# Antibody Fv substitutions against an Escherichia tail fiber assembly protein

Target, the tail fiber assembly protein from Escherichia: MINIKNFTPYIPENPPVAWASYLISEDGQDWYECQTQFAEDTYKVAYGSDGIVRSISGDVSALFPLNMSVAEVESLPDGADIDGNWVFDGESVVARTLTAEEWQANAESQRSALISD

Starting Fv, numbered sequentially along each chain: VH: QVQLQQSGPRLVRPSQTLSLTCAISGDSILNNKVAWSWIRQSPSRGLEWLGRTKFRLVWRNDYAVSVKSRITVNPDTSRNQFTLQLNSVTPEDTALYYCARLFLNQDEGGGSYFDYWGQGTLVTVSS VL: QSALTQPASVSGSPGQSITISCTGTSSGKGKYIFINWYQQHPDKAPKVLLYENNKRASGVSSRFSGSKSGNTASLTISGLQAEDQADYHCSSEKLGGQYVFGGGTKLTVL

This is the structural model for those sequences.
Amino acid sequence: MINIKNFTPYIPENPPVAWASYLISEDGQDWYECQTQFAEDTYKVAYGSDGIVRSISGDVSALFPLNMSVAEVESLPDGADIDGNWVFDGESVVARTLTAEEWQANAESQRSALISD
Amino acid sequence: QVQLQQSGPRLVRPSQTLSLTCAISGDSILNNKVAWSWIRQSPSRGLEWLGRTKFRLVWRNDYAVSVKSRITVNPDTSRNQFTLQLNSVTPEDTALYYCARLFLNQDEGGGSYFDYWGQGTLVTVSS
Amino acid sequence: QSALTQPASVSGSPGQSITISCTGTSSGKGKYIFINWYQQHPDKAPKVLLYENNKRASGVSSRFSGSKSGNTASLTISGLQAEDQADYHCSSEKLGGQYVFGGGTKLTVL
Repeated sequence: MINIKNFTPYIPENPPVAWASYLISEDGQDWYECQTQFAEDTYKVAYGSDGIVRSISGDVSALFPLNMSVAEVESLPDGADIDGNWVFDGESVVARTLTAEEWQANAESQRSALISD
Repeated sequence: QVQLQQSGPRLVRPSQTLSLTCAISGDSILNNKVAWSWIRQSPSRGLEWLGRTKFRLVWRNDYAVSVKSRITVNPDTSRNQFTLQLNSVTPEDTALYYCARLFLNQDEGGGSYFDYWGQGTLVTVSS
Repeated sequence: QSALTQPASVSGSPGQSITISCTGTSSGKGKYIFINWYQQHPDKAPKVLLYENNKRASGVSSRFSGSKSGNTASLTISGLQAEDQADYHCSSEKLGGQYVFGGGTKLTVL
């Protein structure tokens, strides 16, 4: 399973397309070139340095992982989304455990919604 | 601002090749944030995605499994247009054919959607 | 084997809210994560309404909203108007570089 870490902006020495934006991984792979490594029948997930899943697609070319990593997974859990509630743990996508501050914010939002009724 | 203008014949005989052209204005066929697609519509099957071409340093194509053995989508960078070729047609290929731009939604990280469509070309496959 | 299933038709009166469902099967690698919605008036090309389940395309009225729960996505039209009478299609990407559309729903405004 593919897991290519920490894509950041760069300018290739001889860019094949001068007007395109380019990303390079921590281990030196160009984003456009490395796309051929991903299988067609897998999910591709982009995740931040905090592990939170920010993009999901079956088509790797639909991703632009600016300051993110990209992993390939065979399956996703029910309800998987890019809403901040899901993380890549190094092997699979799993539900995120919320911090105390995040639990507090969710509770306050729910109270506000009930009051407006 | 982006416009897709279709052209091509409206009547094709069985066993022949259906060929349609989609001319792009207001965008470049080399736009690496999009893909260029063909979709058809019939009363019996509704909307049916057929295939696409996209430029990612090289041209990359994906085709619907149902037509993969018969379809080719070709870019023409000099004319800023792309074509559909569907070989060995039968009356089951009678449909309203659209070209469409697939916006890859890279900035928001989510799914892709068809944001611009051509006017449609009704193609009848009949003897 | 995955498909997007929509009701063939729905109807409503001006001012009402209606909901159109789009249900995918999730067998194996057939999960549909992001559902898009298109509106199609007679003799016109489809026009995108919603993408990513609930995000409105530019210029689309807030009367159109979307949600997804499990394998079922929903398009809701509030404050129904005569011009909302059209066909509505859901779509999603499928693994292997594929795209699929639902069968379509004809909305009649009575």

All structures and binding effects described here are computed predictions, not measurements.

## Trial 1: heavy G109->V

Problem: What happens when heavy G109->V adds a branched side chain to CDR-H3?

Solution: The variant ranks far worse, and the starting design remains the incumbent. Heavy G109 hydrogen-bonds through its backbone to target S55 and the backbone of target I56. With valine, the complex cannot be modelled reliably. Such a close approach probably leaves little room for a side chain.

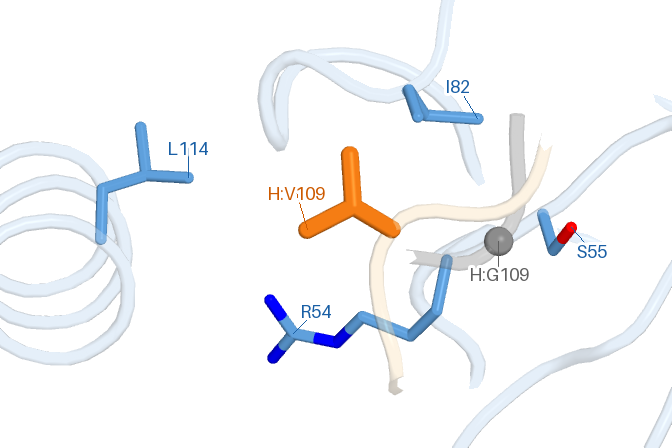
Heavy G109->V near target R54, S55 and I82, with the old side chain gray, the new one orange and target residues blue. In every panel, a dashed line is a polar contact in that particular model; the discussion ignores those that don't recur across predictions.

## Trial 2: heavy G109->Q

Problem: How does a flexible, polar side chain fare at the same position, in heavy G109->Q?

Solution: This variant is expected to be a much weaker binder and is dropped. Glycine's backbone bonds to target S55 and I56 again give way to an uncertain binding arrangement. Since valine and glutamine differ chemically, the likely cause is added bulk or the loss of glycine's backbone freedom.

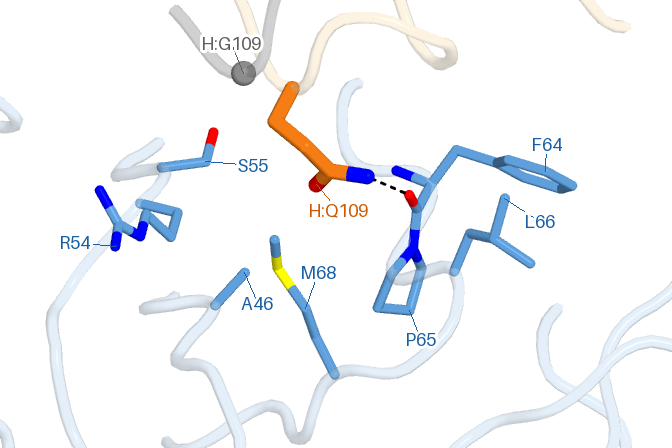
Heavy G109->Q with target R54, S55, F64 and L66.

## Trial 3: heavy L30->M

Problem: What follows from heavy L30->M, which exchanges one hydrophobic residue for another in CDR-H1?

Solution: The ranking is essentially unchanged, so the incumbent stays. Leucine rests against target W19, whereas methionine finds no consistent partner. This particular contact seems to contribute little.

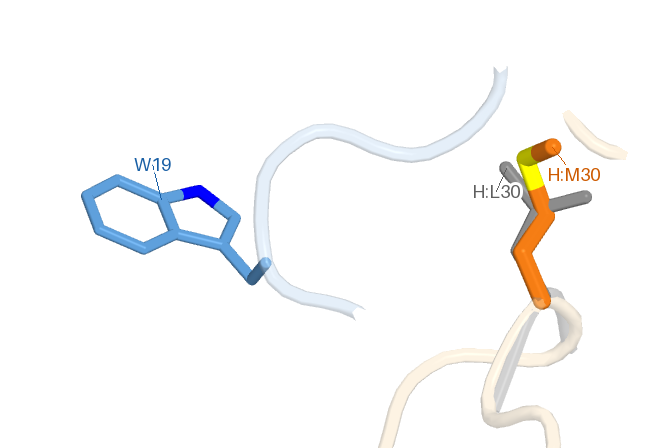
Heavy L30->M beside target W19.

## Trial 4: light L95->D

Problem: How does the design respond when light L95->D places a carboxylate in CDR-L3?

Solution: The substitution is computed to be highly unfavorable and is discarded. Leucine lies against target D41, T42 and Y43, while the aspartate variant has no dependable placement on the target. A plausible reading is that aspartate removes nonpolar surface and brings a negative charge close to the acidic target residues E40 and D41.

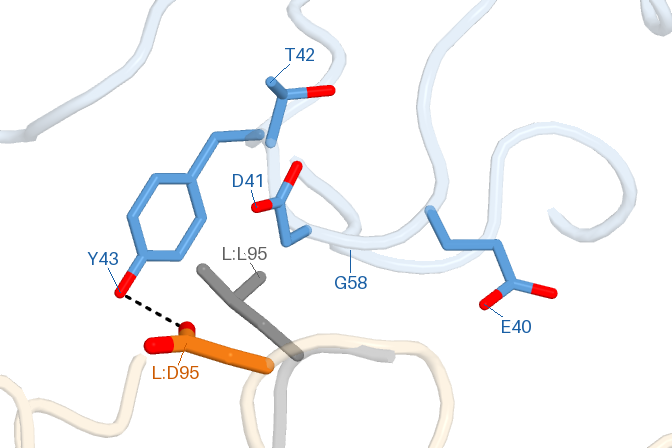
Light L95->D with target E40, D41, T42 and Y43.

## Trial 5: light L95->F

Problem: What does an aromatic ring do here, in light L95->F?

Solution: It ranks about level with the incumbent, which is retained. Phenylalanine keeps the contacts with target D41, T42 and Y43 and also reaches G58. Heavy D62 no longer sits near the like-charged target E40, but heavy G109 and light K29 lose their hydrogen bonds to the backbones of target I56 and D41, respectively. Gains and losses may cancel.

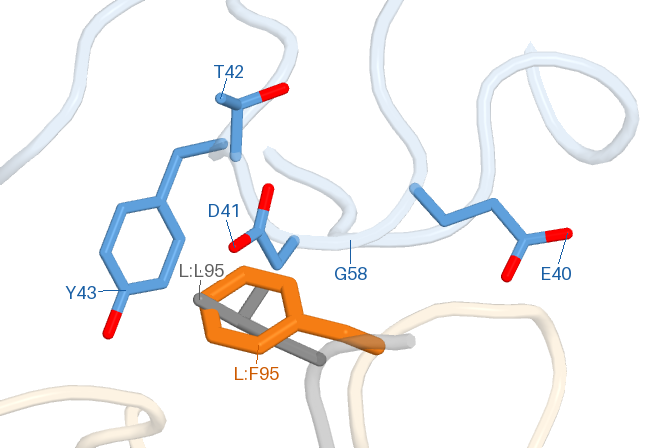
Light L95->F with target D41, T42, Y43 and G58.

## Trial 6: light G30->E

Problem: What is the effect of light G30->E, which makes a CDR-L1 glycine acidic?

Solution: The variant ranks better and becomes the incumbent. Both residues only graze target Y43. Neighboring light K31 gains packing against target L76, while heavy L30 and L104 lose contact with target W19 and A62, and light E93 loses a hydrogen bond to the backbone of target D59. These contacts do not clearly explain the gain.

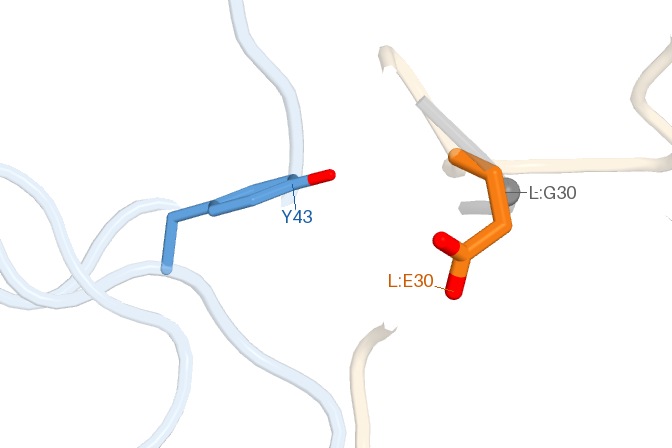
Light G30->E beside target Y43.

## Trial 7: heavy R52->F

Problem: How does heavy R52->F, trading a positive charge for a ring in CDR-H2, compare?

Solution: The result is expected to be a weaker binder, so arginine stays. Heavy R52 forms a salt bridge with target D59, which phenylalanine hardly reaches. Heavy Q106 gains packing against target L63, but this apparently cannot make up for the lost charge pair.

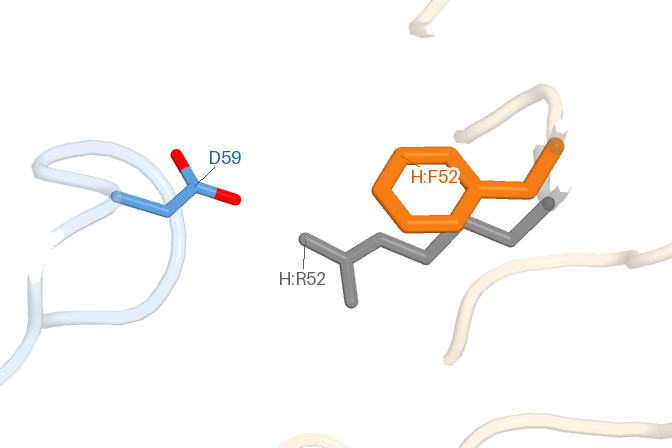
Heavy R52->F beside target D59.

## Trial 8: light L95->V

Problem: What happens when light L95->V shortens this hydrophobic side chain?

Solution: The design ranks worse and is set aside. Valine touches the same target residues as leucine, D41, T42 and Y43, but may cover them less fully with its shorter reach. Light K29 also loses its hydrogen bond to the backbone of target D41 and its salt bridge with target E74, though these losses need not be the cause.

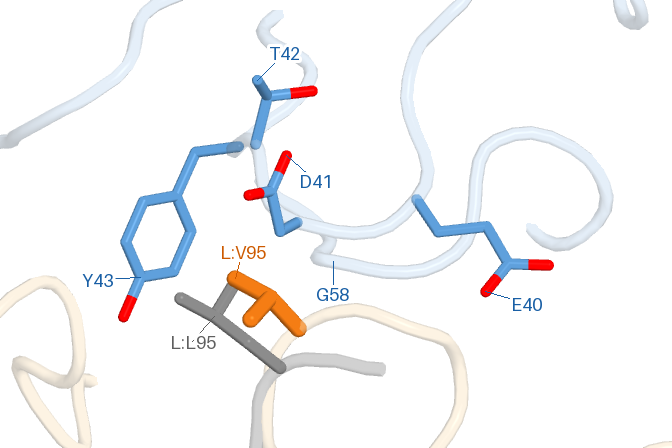
Light L95->V with target D41, T42 and Y43.

## Trial 9: light L95->K

Problem: Where does light L95->K, with its long, positively charged side chain, rank?

Solution: It ranks about the same, and leucine is kept. Lysine preserves the packing against target D41, T42 and Y43, and its hydrocarbon stem plausibly stands in for leucine. Light K29 loses the same interactions as with valine, so those alone do not decide the outcome. Meanwhile, heavy G109 and light E93 gain hydrogen bonds to target S55 and the D59 backbone, and light F34 meets target I56.

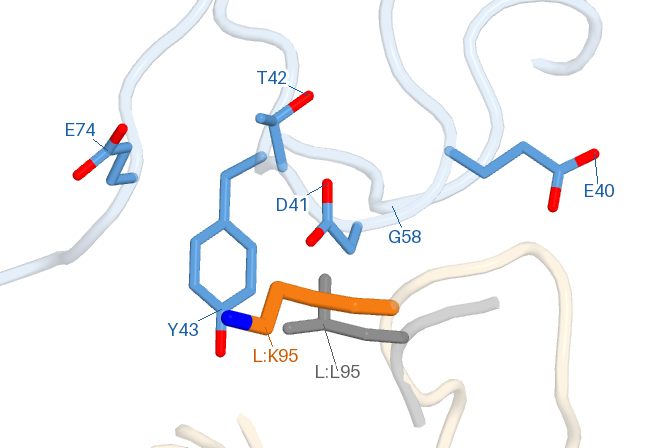
Light L95->K with target D41, T42, Y43 and E74.

## Trial 10: heavy L104->F

Problem: What comes of putting an aromatic ring into CDR-H3 with heavy L104->F?

Solution: The substitution is computed to be favorable and joins light G30->E in the incumbent. Leucine has no stable target contact at this stage, whereas phenylalanine sits against target A62, in a helix. The larger, flat side chain probably reaches this small residue more easily. The backbone of heavy E108 also gains a hydrogen bond to target S55.

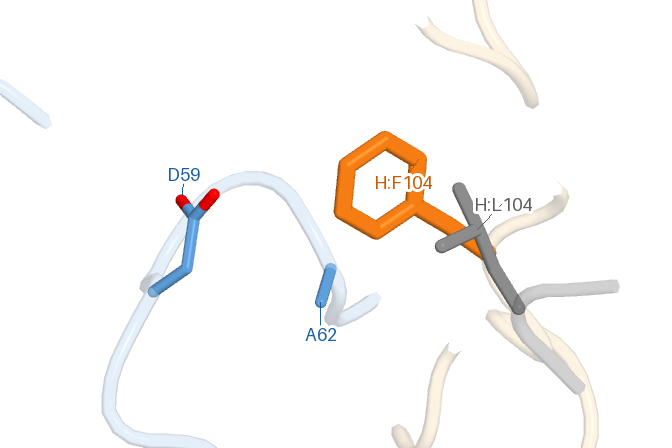
Heavy L104->F with target D59 and A62.

## Trial 11: heavy F104->H

Problem: How does a polar ring compare, in heavy F104->H?

Solution: The change is computed to be roughly neutral, so phenylalanine carries forward. Histidine also rests on target A62, and heavy D62 is no longer close to the like-charged target D59. The tie suggests that a flat ring matters more here than strong hydrophobicity.

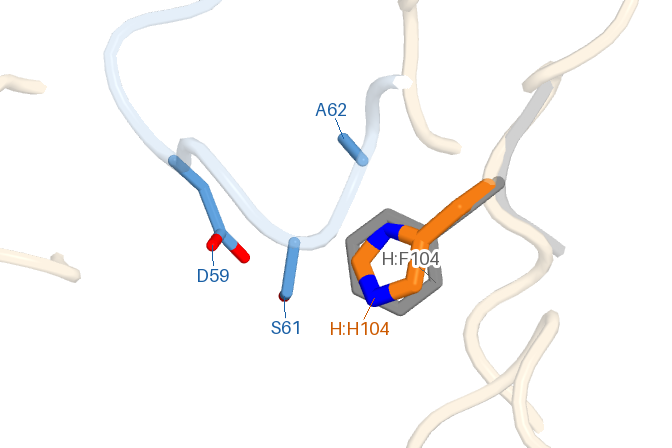
Heavy F104->H with target D59, S61 and A62.

## Trial 12: heavy L30->Q

Problem: What does heavy L30->Q do by introducing an amide into CDR-H1?

Solution: Predicted binding is about the same, and the incumbent stands. Leucine, which again lies against target W19 in the incumbent, gives way to a glutamine that only brushes it. Light L95 loses contact with target T42, and heavy D62 ends up clear of target D59. As with methionine, heavy position 30 appears tolerant.

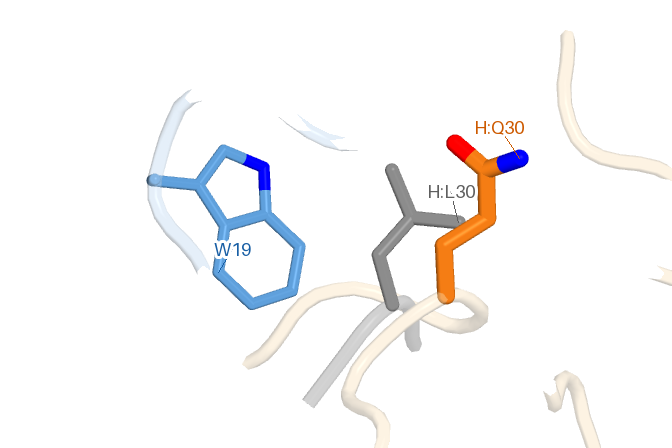
Heavy L30->Q beside target W19.

## Trial 13: heavy N32->L

Problem: How does heavy N32->L, a polar-to-nonpolar substitution in the same loop, fare?

Solution: This variant is expected to be a stronger binder and takes over as the incumbent. Asparagine contacts target W19, while leucine settles against target A20. This nonpolar stretch of target loop probably suits a hydrocarbon better than an amide, which must give up bonds to water when buried.

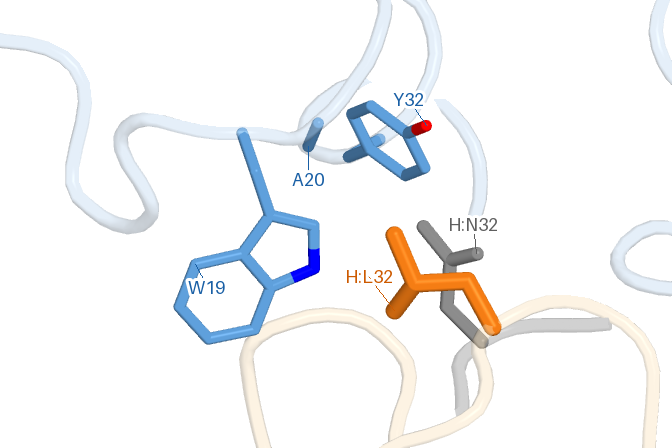
Heavy N32->L with target W19, A20 and Y32.

## Trial 14: heavy G110->T

Problem: What happens when heavy G110->T adds a small hydroxyl-bearing side chain to CDR-H3?

Solution: The substitution is computed to be unfavorable, and glycine stays. Glycine skims target S55, I56, S57, A62 and L63. Threonine presses against S55 and L63 and hydrogen-bonds to the I56 backbone. However, heavy E108 and G109 lose their backbone bonds to target S55 and I56, and light I33 loses contact with target I56. The new contacts seem to displace more valuable ones.

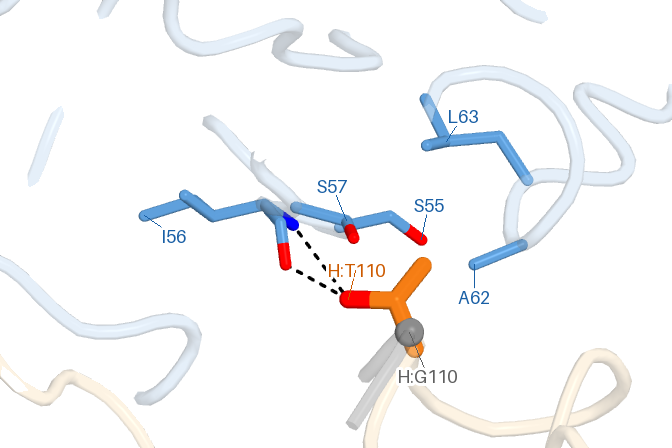
Heavy G110->T with target S55, I56 and L63.

## Trial 15: heavy L57->W

Problem: What is the effect of enlarging a CDR-H2 side chain with heavy L57->W?

Solution: The variant ranks worse and is not kept. Leucine contacts target V17 and Y32, while tryptophan leaves V17 and spreads over target P12, P16, Y22, D30, Y32 and E33. Heavy S28, K54 and F55 gain packing against target W19, S61 and P16, respectively. Yet heavy K54 loses its salt bridge with target D59 and its hydrogen bond to target S61, which may outweigh the wider packing.

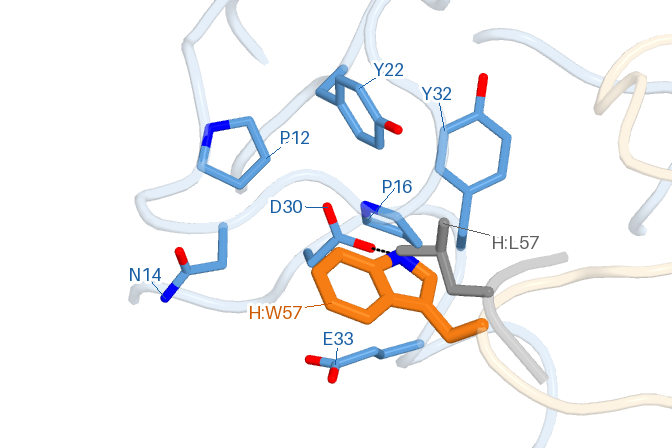
Heavy L57->W, with the old binder laid onto the new pose, near target P12, P16, Y22 and Y32.

## The resulting design

The best design carries light G30->E + heavy L104->F + heavy N32->L and ranks far better than the start, with a confidently predicted interface.

Its sequence: VH: QVQLQQSGPRLVRPSQTLSLTCAISGDSILNLKVAWSWIRQSPSRGLEWLGRTKFRLVWRNDYAVSVKSRITVNPDTSRNQFTLQLNSVTPEDTALYYCARLFFNQDEGGGSYFDYWGQGTLVTVSS VL: QSALTQPASVSGSPGQSITISCTGTSSGKEKYIFINWYQQHPDKAPKVLLYENNKRASGVSSRFSGSKSGNTASLTISGLQAEDQADYHCSSEKLGGQYVFGGGTKLTVL

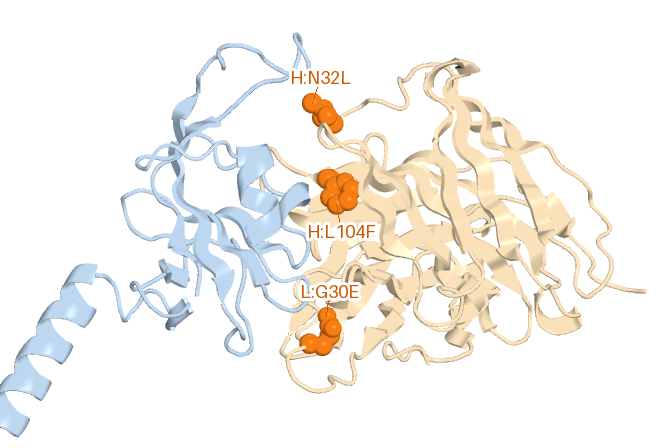
The final complex, with the target pale blue, the binder pale orange and side chains that differ from the start as orange spheres.

## What this target wants from a binder

The predictions favor a CDR-H3 that lies close against the target strand at S55 and I56, bonding through the backbone of heavy E108 and G109, with glycine at both heavy 109 and 110. They also favor a ring at heavy 104 against target A62, leucine at heavy 32 against target A20, and leucine at heavy 57 against target V17 and Y32.

In the modelled interface, positive residues meet the target's acids: heavy R52 and K54 pair with target D59, light K29 with target D41 and E74, and light K31 with target D78. Light 95 appears to need enough reach to cover target D41, T42 and Y43, which leucine, phenylalanine and lysine all supply. Glutamate is preferred to glycine at light 30 for unclear reasons, and heavy 30 is permissive.

The predictions argue against aspartate or valine at light 95, against trading heavy R52 for phenylalanine, and against added bulk at heavy 57, 109 or 110, where extra contacts may come at the cost of existing hydrogen bonds or salt bridges.